A histidine with methionines close on either side marked the binding site on this target, a deoxycytidine triphosphate deaminase from Nitrospinota. The site also included a run of hydrophobic side chains and a strand whose backbone was available for pairing. All structures and outcomes described here were computed, and none was measured.

Target sequence: MILSGDDIHKALADGRMIIDPAPSKANIDTTSIDLHLGEPLWIWKPEYEPHGVSGITVNPEHFDYRQFSDQYLIEVPKDEKGCYRIEPKRIYLGSTYEKVEFPPGSRLAGRVEGKSRIARLGLMVHMTAPMIHCGTGLGIITLEMLNHGPFVIEAKPGETRICQLVLEEVTSDPGADRSGRQFHKQKDAKG

Starting design, an 86-residue minibinder: SRNAVLEVQFMFAMRVLVAMDTADPDYPRLFRLLKKVSDAQNAGRLDELSDDERADFADALREAARNGAGMSFEEDPDGTLRLTRN

In the starting model, binder helix 1 lay across the hydrophobic residues, helix 2 met the histidine, target H126, and strand 2 paired with target I56 and V58. Each round mutated the best design so far.

## Round 1: D21Q

D21Q removed the charge from a binder loop residue that only grazed target K89. The variant scored far below the starting design and could not be placed reliably on the target. The aspartate may have shaped the loop or attracted the lysine from a distance, but so faint a contact did not explain the loss.

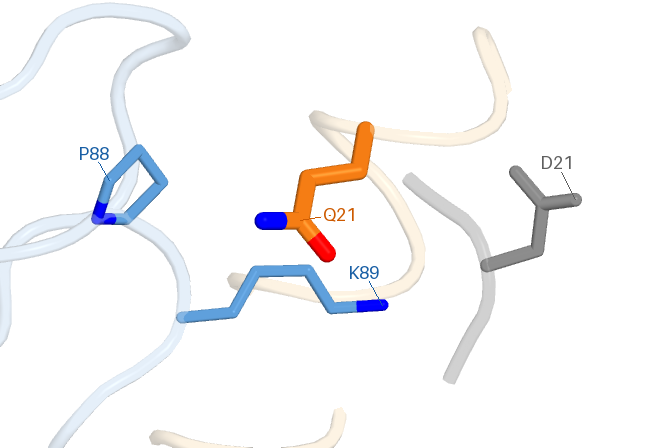
D21Q overlaid on the earlier pose near target P88 and K89, with the old side chain gray, the new one orange and target residues blue. Throughout, dashed lines are the polar contacts of just the one model drawn; the text follows the consensus of the predictions, so the two can differ.

## Round 2: R15F

In helix 1, R15F replaced an arginine that lay against target Y48, H51 and I91 and made a backbone hydrogen bond to Y48. The calculation favored the mutation, and it was carried forward. The phenylalanine kept target I91 and exchanged the other partners for W44, P50 and I56. These nonpolar neighbors probably suited an aromatic ring better than a charged group.

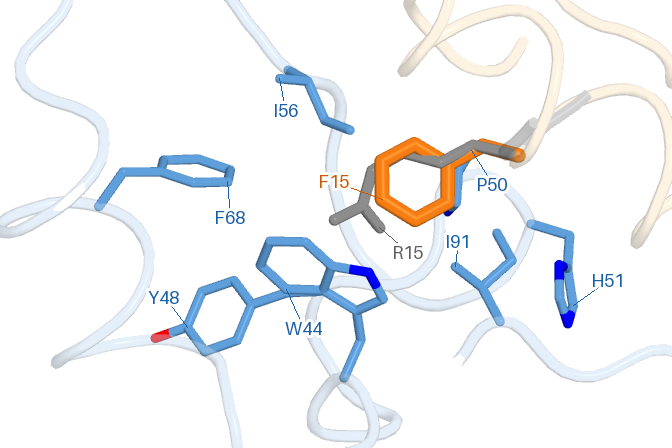
R15F among target W44, Y48, P50, H51, I56 and I91.

## Round 3: T22D

T22D put an acid at a loop position where threonine had brushed target K89. It scored below the best design so far and was set aside, although the aspartate formed a salt bridge with that lysine. Exposed salt bridges often gain little over contact with water, and this one may not have made up for losing the threonine.

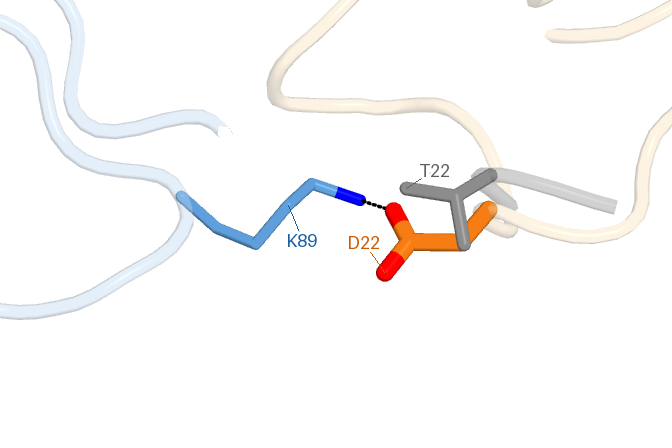
T22D beside target K89.

## Round 4: R85H

The arginine replaced by R85H, in strand 2, had hydrogen-bonded to the backbone of target H51. The mutation was expected to hurt and was dropped. Histidine bonded instead to the backbone of target V53 and paired with S54, while binder T84 reached target G55. These added contacts gave no clear reason for the decline.

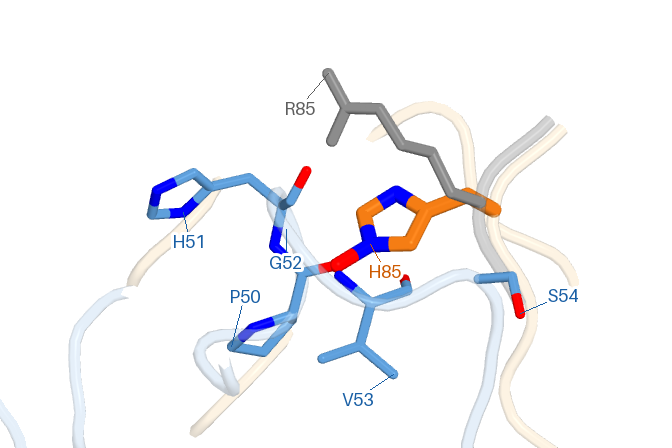
R85H with target H51, V53 and S54.

## Round 5: T80D and R82D

T80D and R82D placed two acids on strand 2, where T80 had skimmed target T57 through P60 and R82 had rested on T57. The calculation strongly disfavored the pair and found no dependable binding arrangement. Two nearby negative charges on one face of the strand may have unsettled its pairing, though neither mutation was tested alone.

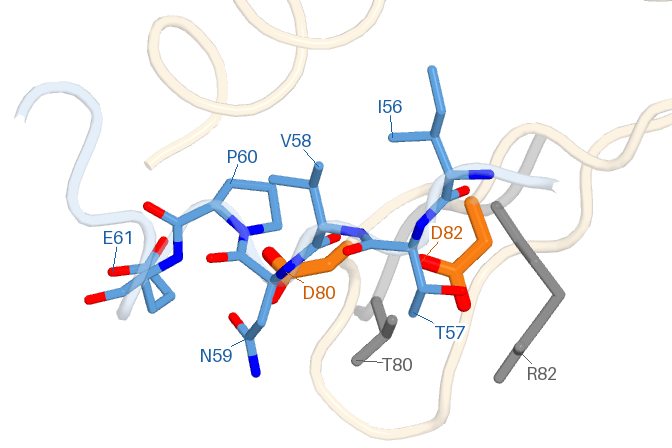
T80D and R82D overlaid on the earlier pose along target I56 to E61.

## Round 6: V8I, F10Y, F12P and F15L

Helix 1 received V8I, F10Y, F12P and F15L. V8 had touched target V58 and P60; F10, target M124 and H126; F12, target I56 and V58; and F15, the target patch around W44. The variant scored far below the best design so far, with its position unresolved. Proline was a likely contributor, since it interrupts helical hydrogen bonding, but the effects could not be separated.

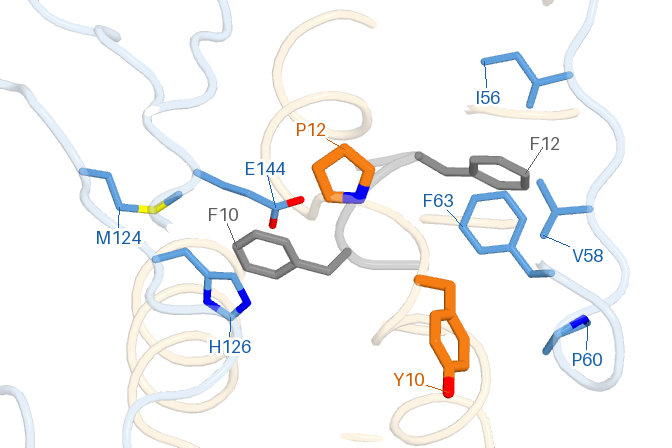
F10Y and F12P overlaid on the earlier pose near target I56, V58, M124 and H126.

## Round 7: F15M

F15M substituted a flexible chain for the helix 1 ring that contacted target W44, P50, I56 and I91. The calculation disfavored it, so phenylalanine stayed. Methionine held target W44 and I56 and reached F68, but lost P50 and I91. Beyond hydrophobicity, this patch seemed to reward the breadth and rigidity of a phenyl ring.

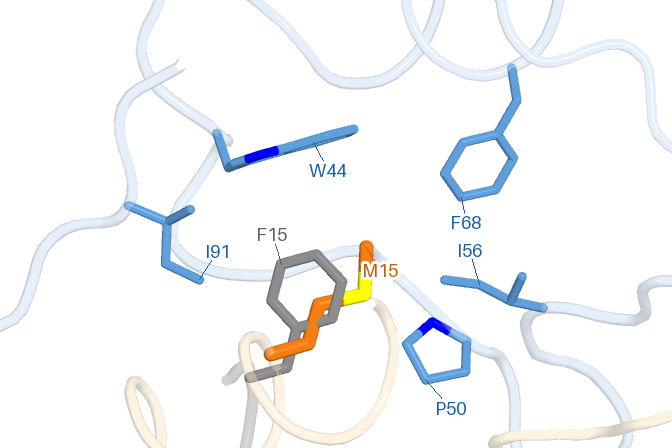
F15M among target W44, P50, I56, F68 and I91.

## Round 8: A19K and T80D

A19K lengthened a helix 1 residue lying against target H51, and T80D changed the strand threonine that skimmed target T57 through P60. The pair scored about level with the best design so far and was not kept. K19 found no lasting partner, while D80 contacted target T57 and hydrogen-bonded to N59. A loss and a gain may have cancelled, or both may have mattered little.

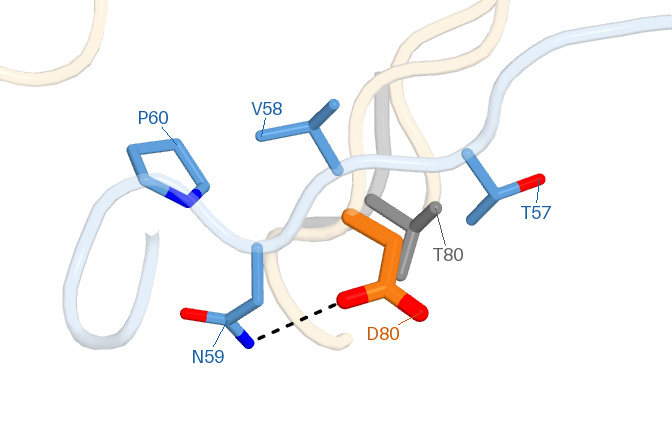
T80D beside target T57, V58, N59 and P60.

## Round 9: L17H and M71Y

L17H altered a helix 1 leucine at the fringe of target K89 and L146, and M71Y a strand 1 methionine touching target P50. Together they were expected to hurt badly, and no trustworthy complex emerged. The modest contacts at stake suggested that the binder's own packing might have been disturbed.

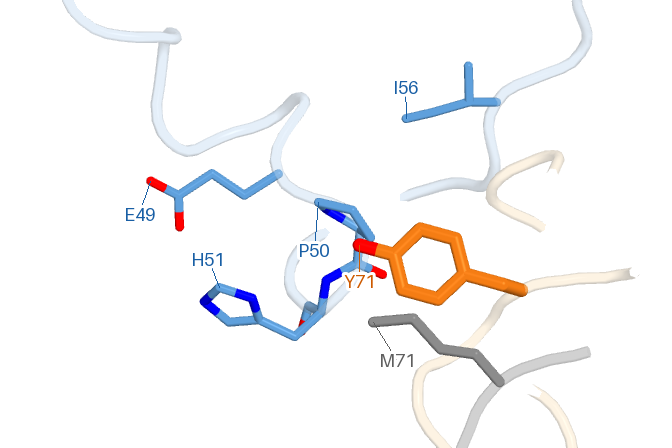
M71Y overlaid on the earlier pose near target E49, P50, H51 and I56.

## Round 10: T22D, F31L, S38N and T80D

T22D and T80D returned in the loop and strand 2, where both threonines made only glancing contact. In helix 2, F31L replaced a ring against target H148, and S38N a serine hydrogen-bonded to target H126. The combination scored above the best design so far, and all four were carried forward.

N38 kept the bond to target H126, added one to the V125 backbone and touched M124. L31 still met target H148, D22 formed its salt bridge with target K89, and D80 bonded to target N59. Asparagine's longer reach and its ability to both donate and accept hydrogen bonds offered a plausible explanation, but no variant isolated it.

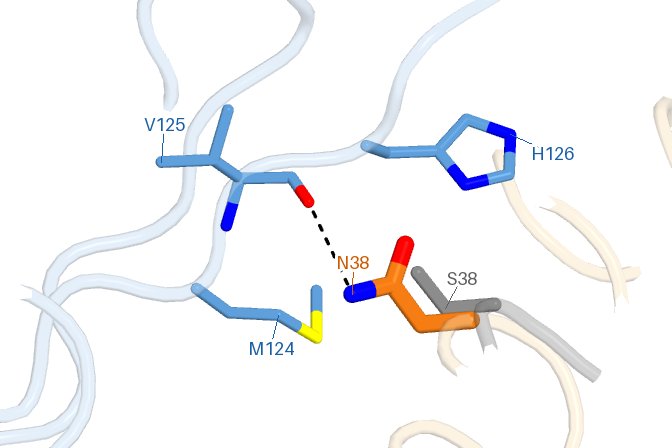
S38N with target M124, V125 and H126.

## Round 11: V5T and K35L

V5T added a hydroxyl where helix 1 met target P60, and K35L replaced a helix 2 lysine resting on target H148. The calculation favored the pair, and both were kept. T5 made only slight contact with the proline, whereas L35 covered target M124 as well as H148. Better burial of the methionine may have driven the gain, though the mutations were only tested together.

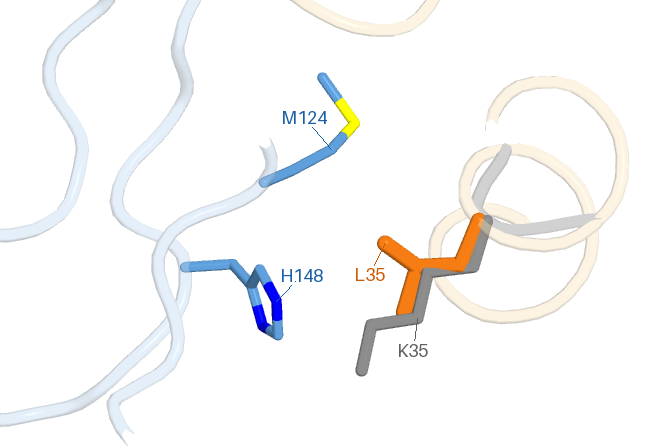
K35L beside target M124 and H148.

## Round 12: F12Y, F15Y, L34I and L35P

F12Y and F15Y added hydroxyls to helix 1 rings that together covered target W44, I56, V58 and I91. L34I and L35P changed the helix 2 leucines on target M124, the latter also touching H148. This variant scored far below the best design so far and lacked a credible pose. A proline in the helix or hydroxyls against a nonpolar surface could each have contributed.

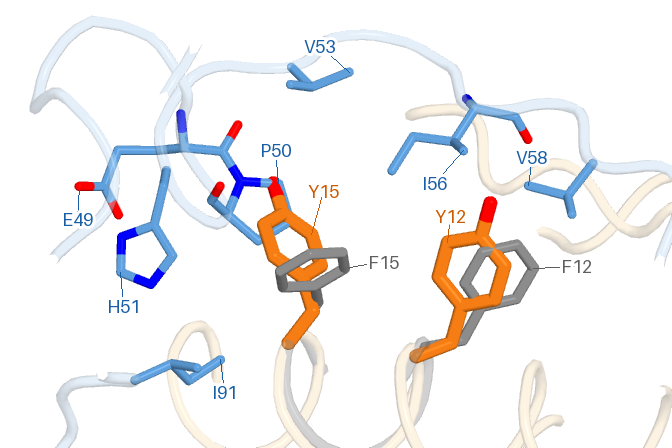
F15Y and F12Y overlaid on the earlier pose near target P50, I56, V58 and I91.

## Round 13: T5V, F15R, Q41R and L81V

T5V and F15R restored the original helix 1 residues near target P60 and W44, respectively. Q41R replaced a helix 2 glutamine bonded to the backbone of target M127 and T128, and L81V shortened a strand residue on target P60. The set was heavily disfavored by the calculation, which left the binder's placement uncertain. Undoing round 2 probably cost something, and arginine may have fitted poorly where the glutamine's amide had been.

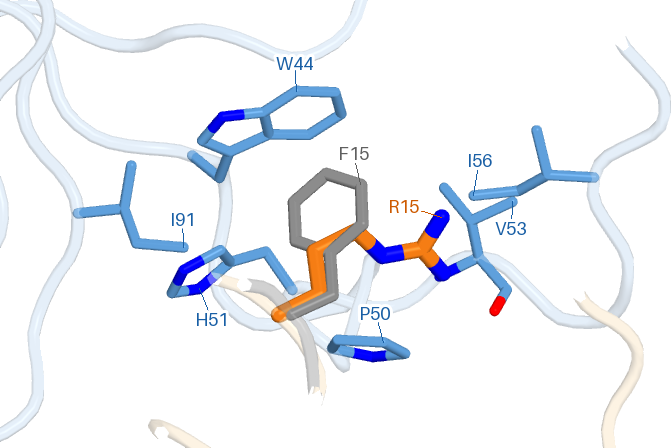
F15R overlaid on the earlier pose near target W44, P50, I56 and I91.

## Round 14: M20E and D80A

M20E charged a loop residue whose backbone bonded to target K89, while D80A trimmed the strand aspartate lying on target T57 and N59. The pair was expected to hurt severely and yielded no reliable pose. Since position 80 had accommodated both threonine and aspartate, a loop disturbed by losing its methionine was a reasonable but untested explanation.

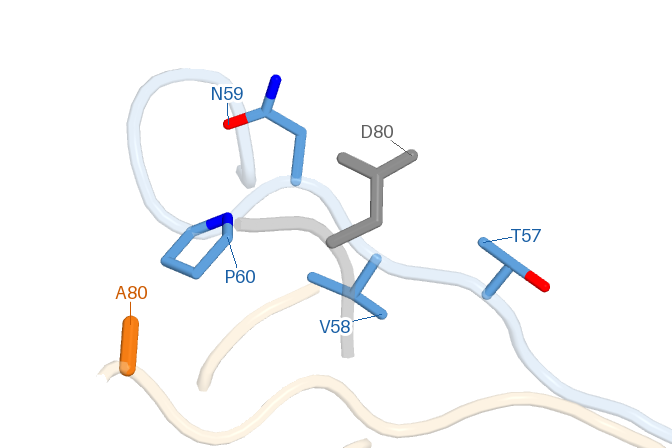
D80A overlaid on the earlier pose beside target T57 to P60.

## Round 15: F10R

F10R put a positive charge where a helix 1 ring had covered target M124 and H126. It scored far below the best design so far. Arginine gained a salt bridge with target E144, but binder E7 lost its bond to target H126, M14 its contact with target M124, and N38 its bond to target V125. The ring apparently supported neighboring interactions that an ion pair could not replace.

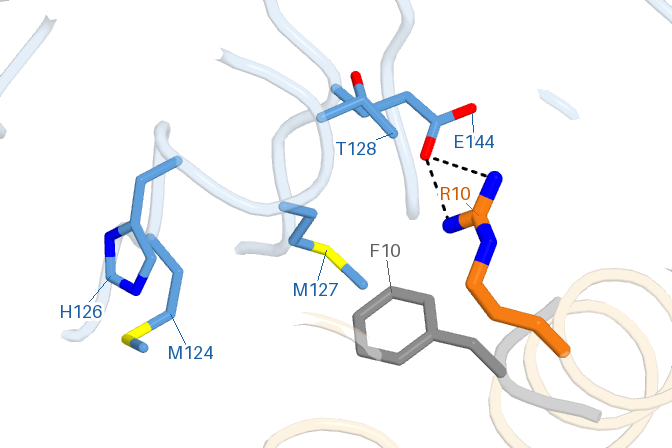
F10R with target M124, H126 and E144.

## Round 16: F10E and N38E

F10E and N38E introduced an acid on each helix. Both old residues had touched target M124 and H126, with N38 also bonding to target V125 and H126. The calculation disfavored this by a wide margin. Each glutamate hydrogen-bonded to the target histidine, E38 to its backbone, but binder E7 lost its own bond there. Crowded, partly buried negative charges probably cost more than those bonds returned.

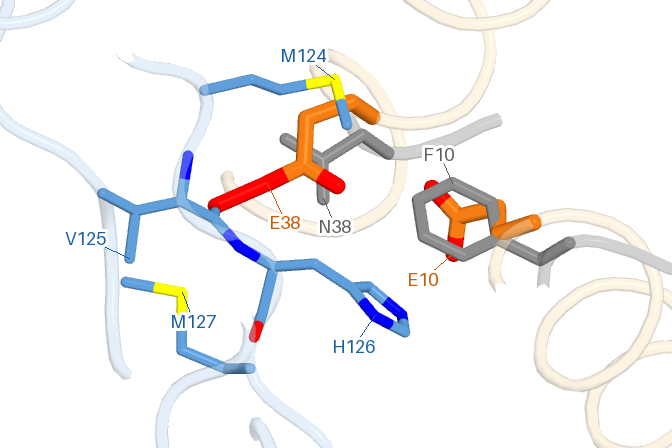
N38E and F10E around target M124 to M127.

## Round 17: L81R

L81R changed a strand 2 leucine that paired with the backbone of target V58 and leaned on P60. The mutation was expected to hurt, and leucine stayed. Arginine preserved both interactions, although binder T84 lost contact with target G55. A compact nonpolar side chain likely made a better partner for the proline ring.

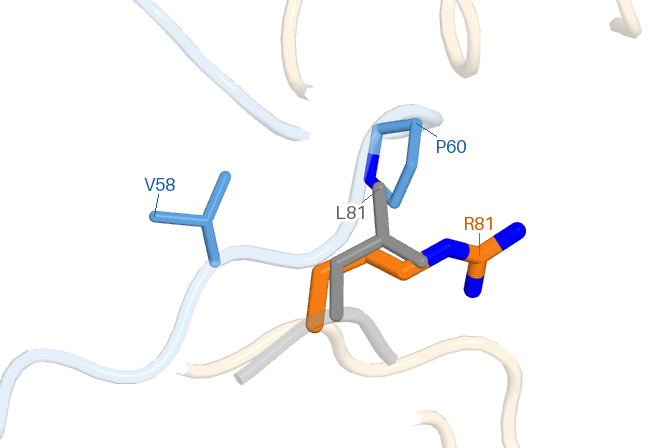
L81R beside target V58 and P60.

## Round 18: V18F

V18F enlarged a helix 1 residue seated against target K89 and I91. The result scored far below the best design so far. The ring reached target P46 and R90 while keeping I91, but binder M14 lost target L146 and binder F15 lost target I91. The added bulk seemed to push its neighbors out of place.

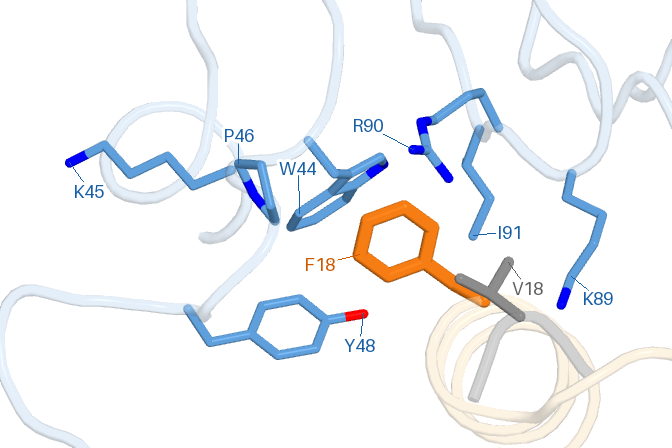
V18F among target P46, K89, R90 and I91.

## The design and the site

The best design overall came from round 11 and scored far above the start, with a confidently predicted interface. It carried V5T, R15F, T22D, F31L, K35L, S38N and T80D.

Final sequence: SRNATLEVQFMFAMFVLVAMDDADPDYPRLLRLLLKVNDAQNAGRLDELSDDERADFADALREAARNGAGMSFEEDPDGDLRLTRN

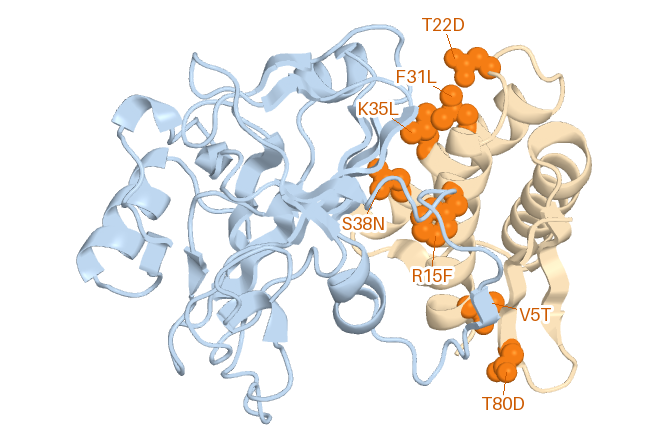
The final complex, with the target pale blue, the binder pale orange and side chains that differ from the start as orange spheres.

The predictions favored a nonpolar face on helix 1. The clearest evidence supported phenylalanine at binder position 15 against target W44, I56 and I91, phenylalanine at 10 over target M124 and H126, and a compact valine at 18. Binder V8, M11, F12 and M14 completed that face, though none was tested alone.

On helix 2, the favored design set leucines at 31, 34 and 35 around target M124 and H148, and the amides N38, Q41 and N42 along the backbone of target V125 to T128. On strand 2, binder L81 and L83 paired with target V58 and I56, with leucine preferred to arginine at 81.

The predictions argued against charge at binder positions 10 and 15, aromatic bulk at 18, glutamine in place of D21, acids at both 80 and 82, and combinations that put proline in a helix. A new salt bridge did not by itself bring a predicted gain. The calculation preferred well-fitted hydrophobic side chains, with neutral hydrogen-bonding groups facing the target's backbone.